Biochemist: Which surface of the target, a bacterial acylphosphatase, does this nanobody cover?

The target sequence is: MSTISLQVYGKVQGVYYRASTRDQALALGLTGWVRNMPDGTVLLHASGTVAQLKALEAWCKKGPRGAEVSKLVKMELPEQEFENFIVVR

The starting nanobody is: QLQLVESGGGLVQAGGSLRLSCTASGSTKIMGWFRQGPGKEREFVASIILSDGTTYYADSVKGRFTISRDNAKNTLYLQMNSLKSEDTAVYYCAAVRRGEGFIKERHWGKGTRVTVSS

Here is the predicted structure of the unmutated complex.
Amino acid sequence: MSTISLQVYGKVQGVYYRASTRDQALALGLTGWVRNMPDGTVLLHASGTVAQLKALEAWCKKGPRGAEVSKLVKMELPEQEFENFIVVR
Amino acid sequence: QLQLVESGGGLVQAGGSLRLSCTASGSTKIMGWFRQGPGKEREFVASIILSDGTTYYADSVKGRFTISRDNAKNTLYLQMNSLKSEDTAVYYCAAVRRGEGFIKERHWGKGTRVTVSS
């Protein structure tokens, strides 16, 4: 069980990025959250196995149709448990 | 309430094959398989995103297991080939219901037991 942070840059707000990320995370059995940031980025924290987290990271580099991801910053975090995967406002 | 009914579990020799099925009672947007082996935590096996057919697999089953779905029958399949003793587990169907804003969308079946003998 590992926890990571992903900060996603580009044209990523207003293109259903948060909702699509939640769906992908739920498909992968991950827990955590995703939110829009005031600087125009999308930030998420996710917990799961390394393989599940790698798959989420790979998806986040593409995003949903309409998104244009320019950069993705990954950080390892101290292990944290979440109950669900939610969109935060 | 979404209901998930698994079938197809059983006893099989190592190297053999089984096909699991899971029928959903309602509309889903994501379906998948998890398993729980003896003395282990429940772990991800495979999933499929229904809108575009994207599939994911745990590294331990990639190349041996294939997830698929019959949209018309609302039925999820897991074809398990080249089975190993470490594949012995209760296999659970899981689904995320189609519906915005419903926080409790991941649903679980009761499981079907797979035993792989050497």
């Amino acid at each position: 069980m590992s926890t990571i942070s992903l900060q996603v840059y580009g044209k990523v707000q207003g293109v259903y990025y948060r909702a699509s990320t939640r769906d992908q995370a739920l498909a992968l059995g991950l827990t955590g959250w995703v939110r829009n940031m005031p600087d125009g980025t999308v930030l998420l924290h996710a917990s799961g196995t390394v393989a599940q987290l790698k798959a989420l990271e790979a998806w986040c580099k593409k995003g949903p149709r309409g998104a244009e991801v320019s950069k993705l910053v990954k950080m390892e975090l101290p292990e944290q448990e979440f109950e669900n995967f939610i969109v935060v406002r | 309430q979404l209901q998930l009914v698994e079938s197809g579990g059983g006893l099989v020799q190592a190297g053999g094959s089984l096909r699991l099925s899971c029928t959903a009672s309602g509309s889903t947007k994501i379906m998948g398989w998890f398993r729980q082996g003896p003395g282990k935590e429940r772990e991800f096996v495979a999933s499929i995103i229904l809108s575009d057919g994207t599939t994911y697999y745990a590294d331990s089953v990639k190349g041996r297991f294939t997830i698929s779905r019959d949209n018309a029958k609302n039925t999820l399949y897991l074809q398990m080939n080249s089975l190993k003793s470490e594949d012995t587990a209760v296999y659970y169907c899981a689904a995320v219901r189609r519906g915005e804003g419903f926080i409790k969308e991941r649903h679980w079946g009761k499981g079907t037991r797979v035993t792989v003998s050497s």

Structural biologist: Mainly a helix and the turn after it, from target R22 to G29. Binder I30, S47 and I49 gather around target A27, binder F44 and Y56 meet target L28, and binder V96 and R106 lie against target L26. Numbering runs sequentially along each chain and follows no antibody scheme. The structures are computed rather than measured, so every binding effect is a prediction too.

Biochemist: In the first round, does the I30M and R106M variant enhance the nanobody's binding?

Structural biologist: No, it reduces predicted binding, so the start remains the incumbent, our best design so far. Binder I30 rests against target D23 and A27, and R106 against target L26. The variant has no reliable placement, and either methionine could be responsible.

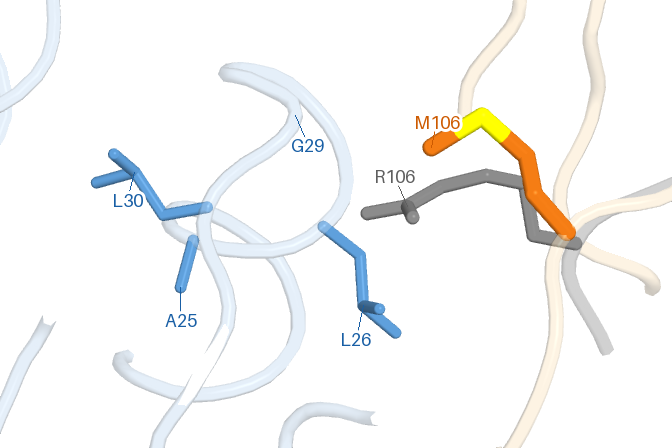
R106M on the earlier design's pose, with the old side chain gray, the new one orange and target A25, L26, G29 and L30 blue. The close-ups each come from a single predicted structure, whose polar contacts are dashed; the text counts only contacts that most of the models share.

Biochemist: Does binding get worse or better with I49W?

Structural biologist: Worse, by the prediction. Binder I49 sits against target A27, and with tryptophan no dependable complex emerges. An alanine lets its partner come close to the helix, which may leave too little room for an indole.

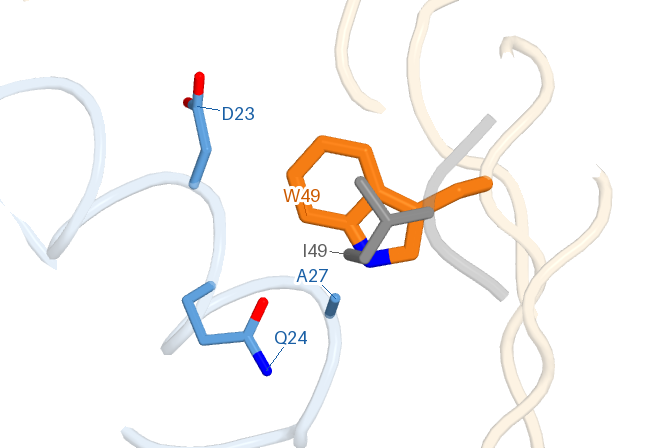
I49W beside target D23, Q24 and A27.

Biochemist: Will I30M with Y56L let the binder engage the target more strongly?

Structural biologist: No, less strongly, as modelled. The new contacts are uncertain, but Y56 hydrogen-bonds to target Q24 while leaning on target L28, and a leucine side chain cannot make that bond. Disturbing I30's fit against target D23 and A27 could also contribute.

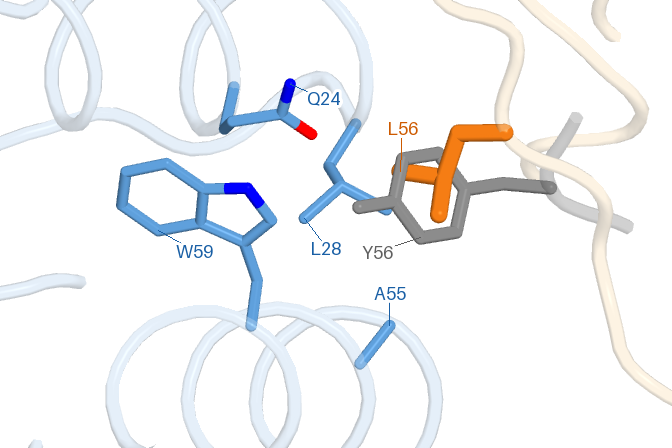
Y56L with target Q24, L28, A55 and W59.

Biochemist: Is I103E likely to hurt the interaction?

Structural biologist: No, the predicted interaction stays about the same, and the incumbent stands. Binder I103 only grazes target I86, and glutamate finds no lasting partner, so apparently little is lost or gained.

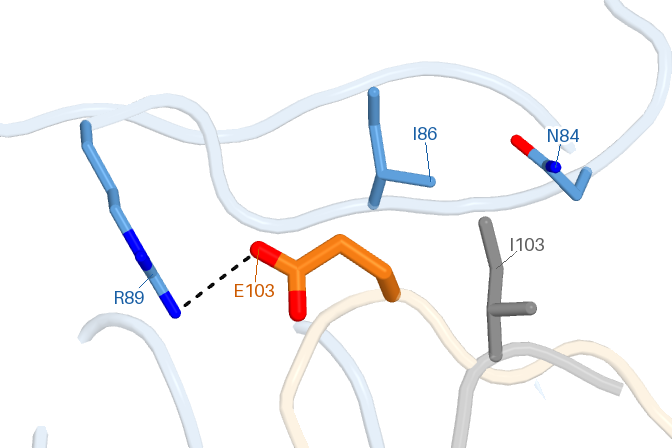
I103E with target N84, I86 and R89.

Biochemist: Is the Y56V and V96I variant a stronger binder than the incumbent?

Structural biologist: No, it is predicted to be weaker. Valine lacks the hydroxyl and ring that Y56 offers target Q24 and L28, while isoleucine adds bulk where V96 already meets target L26. Without a trustworthy pose, I cannot separate those possibilities.

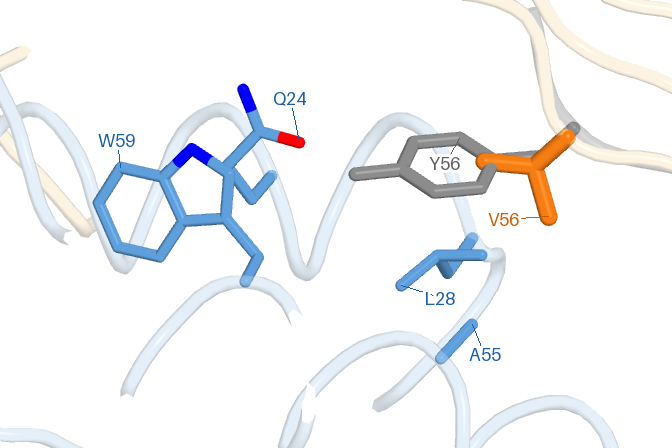
Y56V on the earlier design's pose, with target Q24, L28, A55 and W59.

Biochemist: If the binder carries I103H and R106Y, does its binding get stronger?

Structural biologist: No, computed binding stays about the same, and neither edit is kept. Y106 preserves arginine's contact with target L26 and adds a hydrogen bond to that residue's backbone, while H103 loses the faint touch on target I86. An extra hydrogen bond need not pay, since its partners must first give up water.

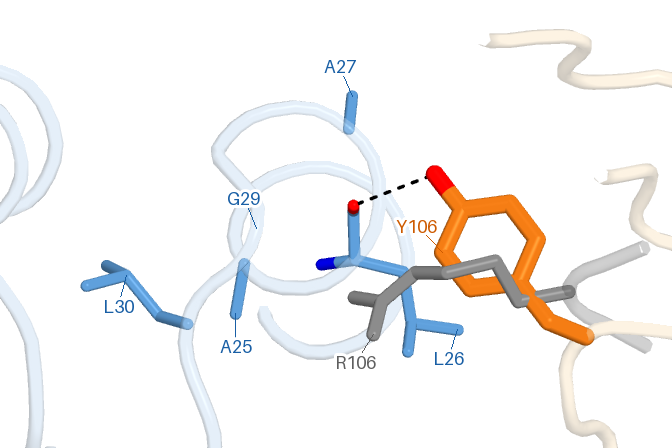
R106Y near target A25, L26, A27, G29 and L30.

Biochemist: Does the I49N variant enhance binding?

Structural biologist: No, it reduces modelled binding. Asparagine is near isoleucine in size but would present a polar amide to the methyl group of target A27. The variant has no settled pose, so a need for nonpolar contact there is an inference.

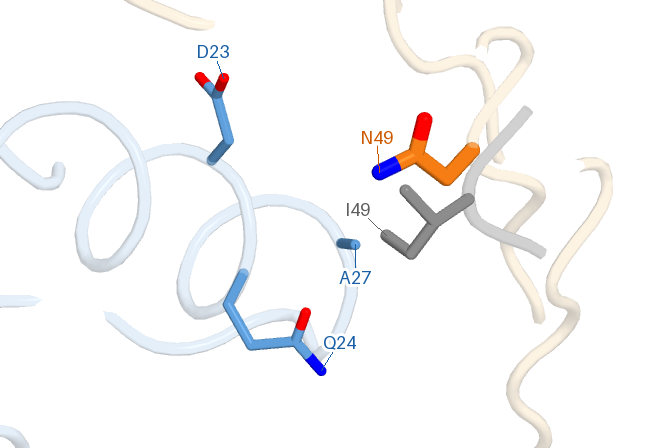
I49N with target D23, Q24 and A27.

Biochemist: Can you tell me whether binding gets worse or better with I49E and I103M?

Structural biologist: Worse is the expectation. The complex becomes uncertain. Glutamate would put a negative charge against target A27 and near the acidic target D23. That seems costlier than altering I103's slight contact with target I86, though this round isolates neither edit.

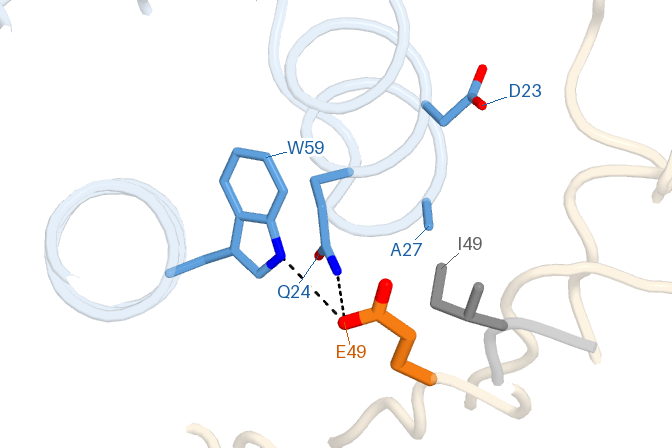
I49E with target D23, Q24, A27 and W59.

Biochemist: Will S47I let the binder engage more strongly?

Structural biologist: No, less strongly in the prediction. Binder S47 nestles against target A27 and hydrogen-bonds to its backbone. Isoleucine removes the hydroxyl and demands more space, which may be why no convincing arrangement appears.

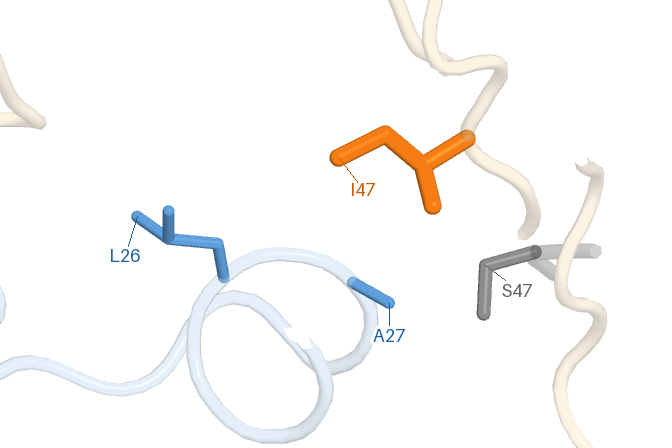
S47I beside target L26 and A27.

Biochemist: Is R106K likely to hurt the interaction?

Structural biologist: Yes, it is expected to hurt. R106 lies along target L26, and the lysine variant cannot be placed with confidence. Both side chains are positive, so charge alone seems insufficient; arginine's reach and flat guanidinium group may matter.

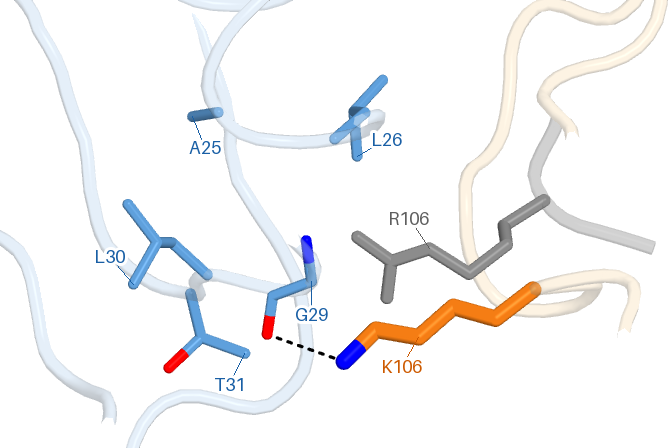
R106K near target A25, L26, G29, L30 and T31.

Biochemist: Is the Y56R and R106K variant stronger than the incumbent?

Structural biologist: No, weaker, as computed. Lysine near target L26 is already unfavorable alone, and Y56R trades the aromatic side chain at target Q24 and L28 for a flexible, charged one. The pose is unresolved, as is any added cost from Y56R.

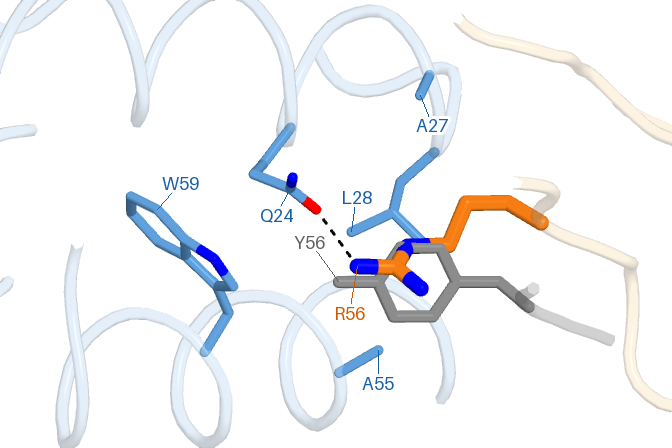
Y56R with target Q24, A27, L28, A55 and W59.

Biochemist: If the binder carries R106Y alone, does binding get stronger?

Structural biologist: No, it is predicted to weaken instead. Arginine's contact with target L26 gives way to an uncertain pose. The same tyrosine is tolerated alongside I103H, which suggests its effect depends on its neighbors, but the contacts do not explain how.

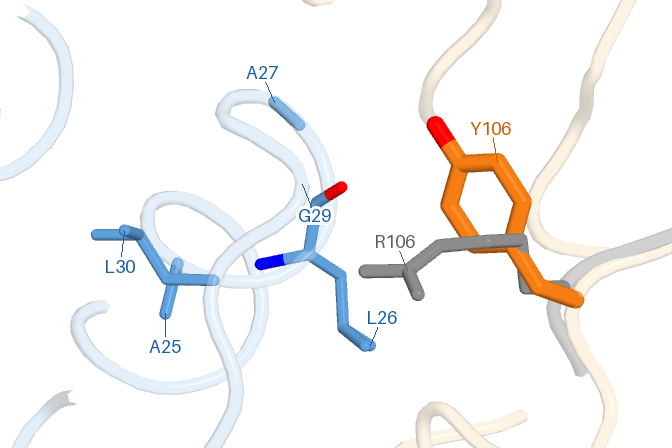
R106Y on the earlier design's pose, with target A25, L26, A27, G29 and L30.

Biochemist: Does the S47R and Y56R variant enhance binding?

Structural biologist: No, it reduces expected binding. S47 and Y56 hydrogen-bond to the target's A27 backbone and Q24, respectively. Two long, positive side chains might crowd that patch and repel each other, though there is no dependable structure to confirm it.

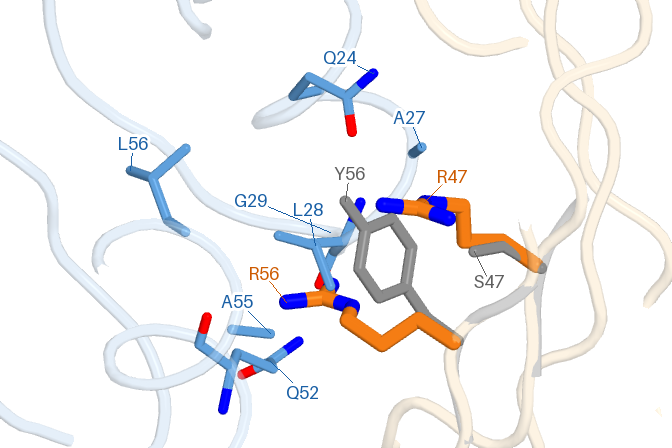
S47R and Y56R on the earlier design's pose, with target residues including Q24, A27, L28 and Q52.

Biochemist: Will K104L let the binder engage the target more strongly?

Structural biologist: Yes, far more strongly in the prediction, and this variant becomes the incumbent. K104 has no stable partner, whereas L104 settles against target R22 and L26 and makes a backbone hydrogen bond to target N84. Leucine plausibly suits the nonpolar surface formed by L26 and the stem of R22, where lysine would bring like charges together. Binder K29 loses its salt bridge to target D23, and binder R106 its packing against target L26, but the gain apparently outweighs both.

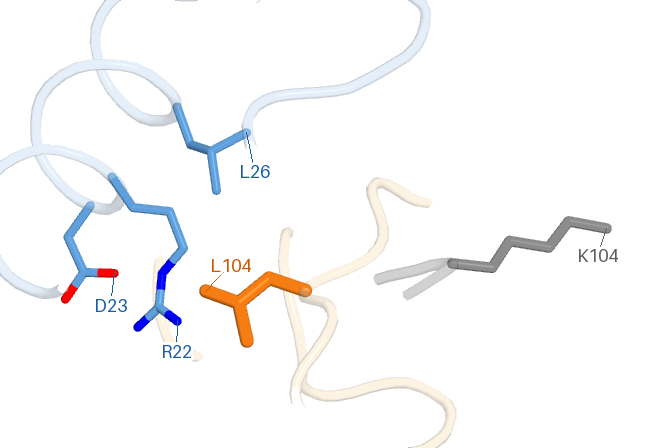
K104L with the old binder laid onto the new pose, beside target R22, D23 and L26.

Biochemist: Is adding T54H likely to hurt the interaction?

Structural biologist: Yes, it is predicted to hurt badly, so it is dropped. Threonine and histidine both merely brush target Q24, and the contacts do not account for so large a loss.

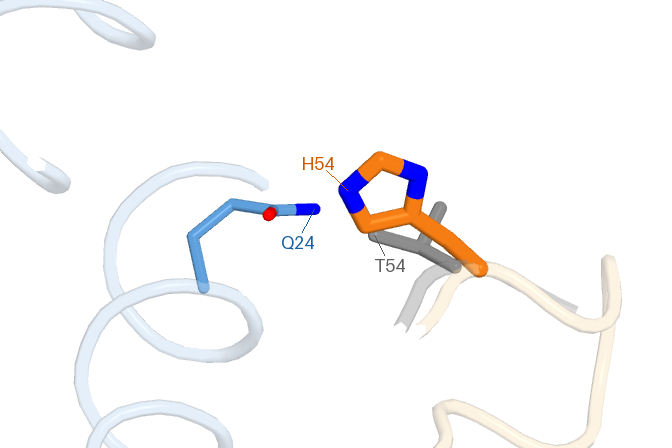
T54H beside target Q24.

Biochemist: Is the T55I and E100P variant a stronger binder than the incumbent?

Structural biologist: Yes, stronger as modelled, and both edits join K104L in the new incumbent. Neither position holds a steady target contact before or after, so the contacts offer no explanation. Proline might stiffen its loop and isoleucine might support the local fold, but neither can be credited separately.

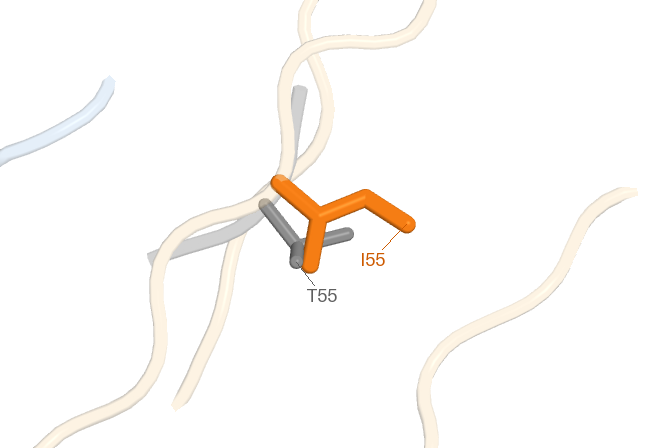
T55I, with no target residue close enough to be drawn.

Biochemist: If this binder carries R106A, does its binding get stronger?

Structural biologist: No, predicted binding weakens sharply. In the incumbent, R106 hydrogen-bonds to the backbone of target L26. Alanine's methyl group can neither reach as far nor donate a bond, which may explain why the variant lacks a clear pose.

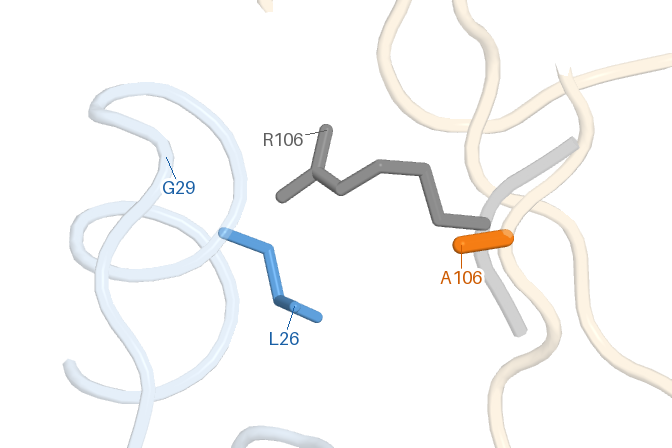
R106A on the earlier design's pose, with target L26 and G29.

Biochemist: Does the S47D variant enhance binding?

Structural biologist: No, it greatly reduces computed binding. Serine's hydroxyl can donate a hydrogen bond to the backbone of target A27, whereas charged aspartate cannot and is costly to bury. No firm pose emerges, but together with S47I this suggests a tight site suited to a small, neutral donor.

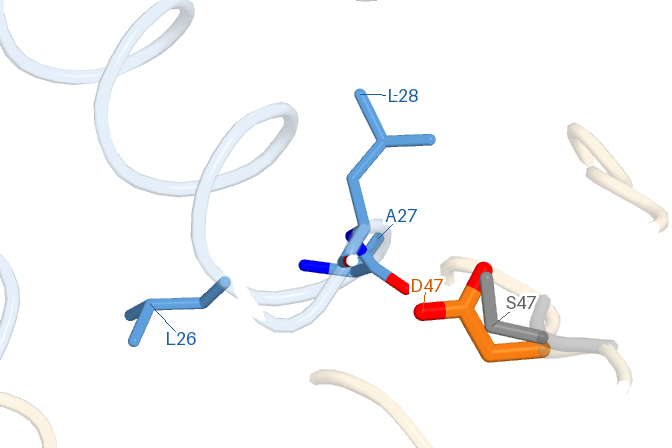
S47D on the earlier design's pose, with target L26, A27 and L28.

Biochemist: Does binding get worse or better with Y56V and R106L?

Structural biologist: Far worse, by the prediction. Y56 covers target Q24, A27 and L28 and hydrogen-bonds to Q24, while R106 bonds to the backbone of target L26. Both replacements are shorter and lack polar groups. The variant's placement is doubtful, and the loss cannot be divided between them.

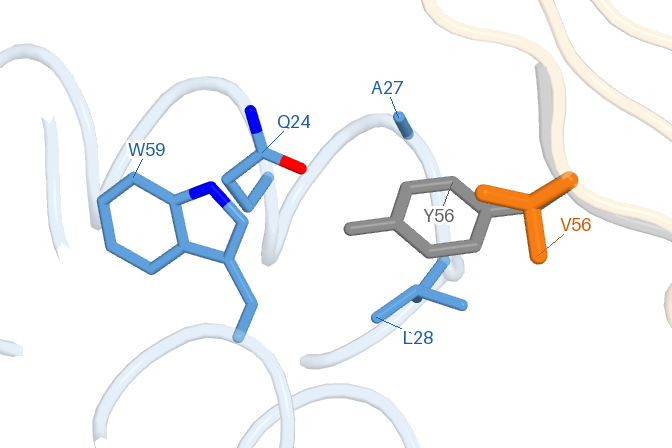
Y56V on the earlier design's pose, with target Q24, A27, L28 and W59.

Biochemist: Which design ranks highest overall?

Structural biologist: The one carrying T55I, E100P and K104L. It is predicted to bind far better than the start, with a confidently modelled interface.

Its sequence is: QLQLVESGGGLVQAGGSLRLSCTASGSTKIMGWFRQGPGKEREFVASIILSDGTIYYADSVKGRFTISRDNAKNTLYLQMNSLKSEDTAVYYCAAVRRGPGFILERHWGKGTRVTVSS

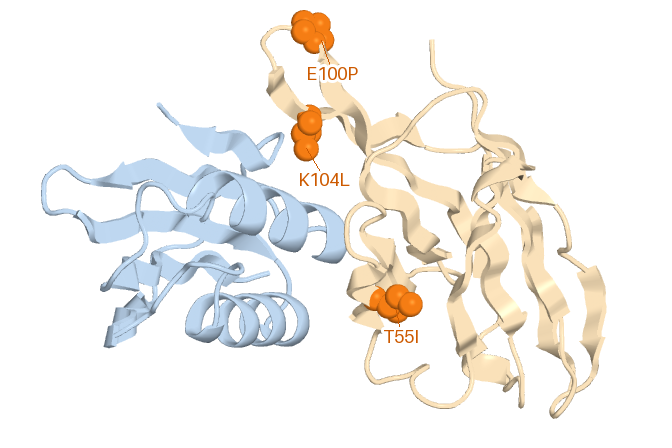
The whole final complex, with the target pale blue, the binder pale orange and the side chains that differ from the start as orange spheres.

Biochemist: So what does this target want from a binder?

Structural biologist: The predictions favor close nonpolar coverage of its helix, secured by hydrogen bonds. The clearest gain comes from leucine at binder position 104, against target R22 and L26. Binder I30 and I49 flank target A27, while binder V96, F44, F34 and I103 meet target L26, L28, G29 and I86, respectively.

For the polar contacts, they favor a small serine at 47 for the target's A27 backbone, tyrosine at 56 for target Q24 and the neighboring nonpolar surface, and arginine at 106 for the target's L26 backbone. The case for Y56 is less direct, since it changes only alongside other edits. Binder I55 and P100 are favored as a pair, without steady contacts of their own.

They argue against bulk or charge at binder position 47, a large ring or polar group at 49, shorter side chains at 106 and histidine at 54. Overall, they favor keeping the snug fit around target A27 and extending nonpolar contact over target R22 and L26.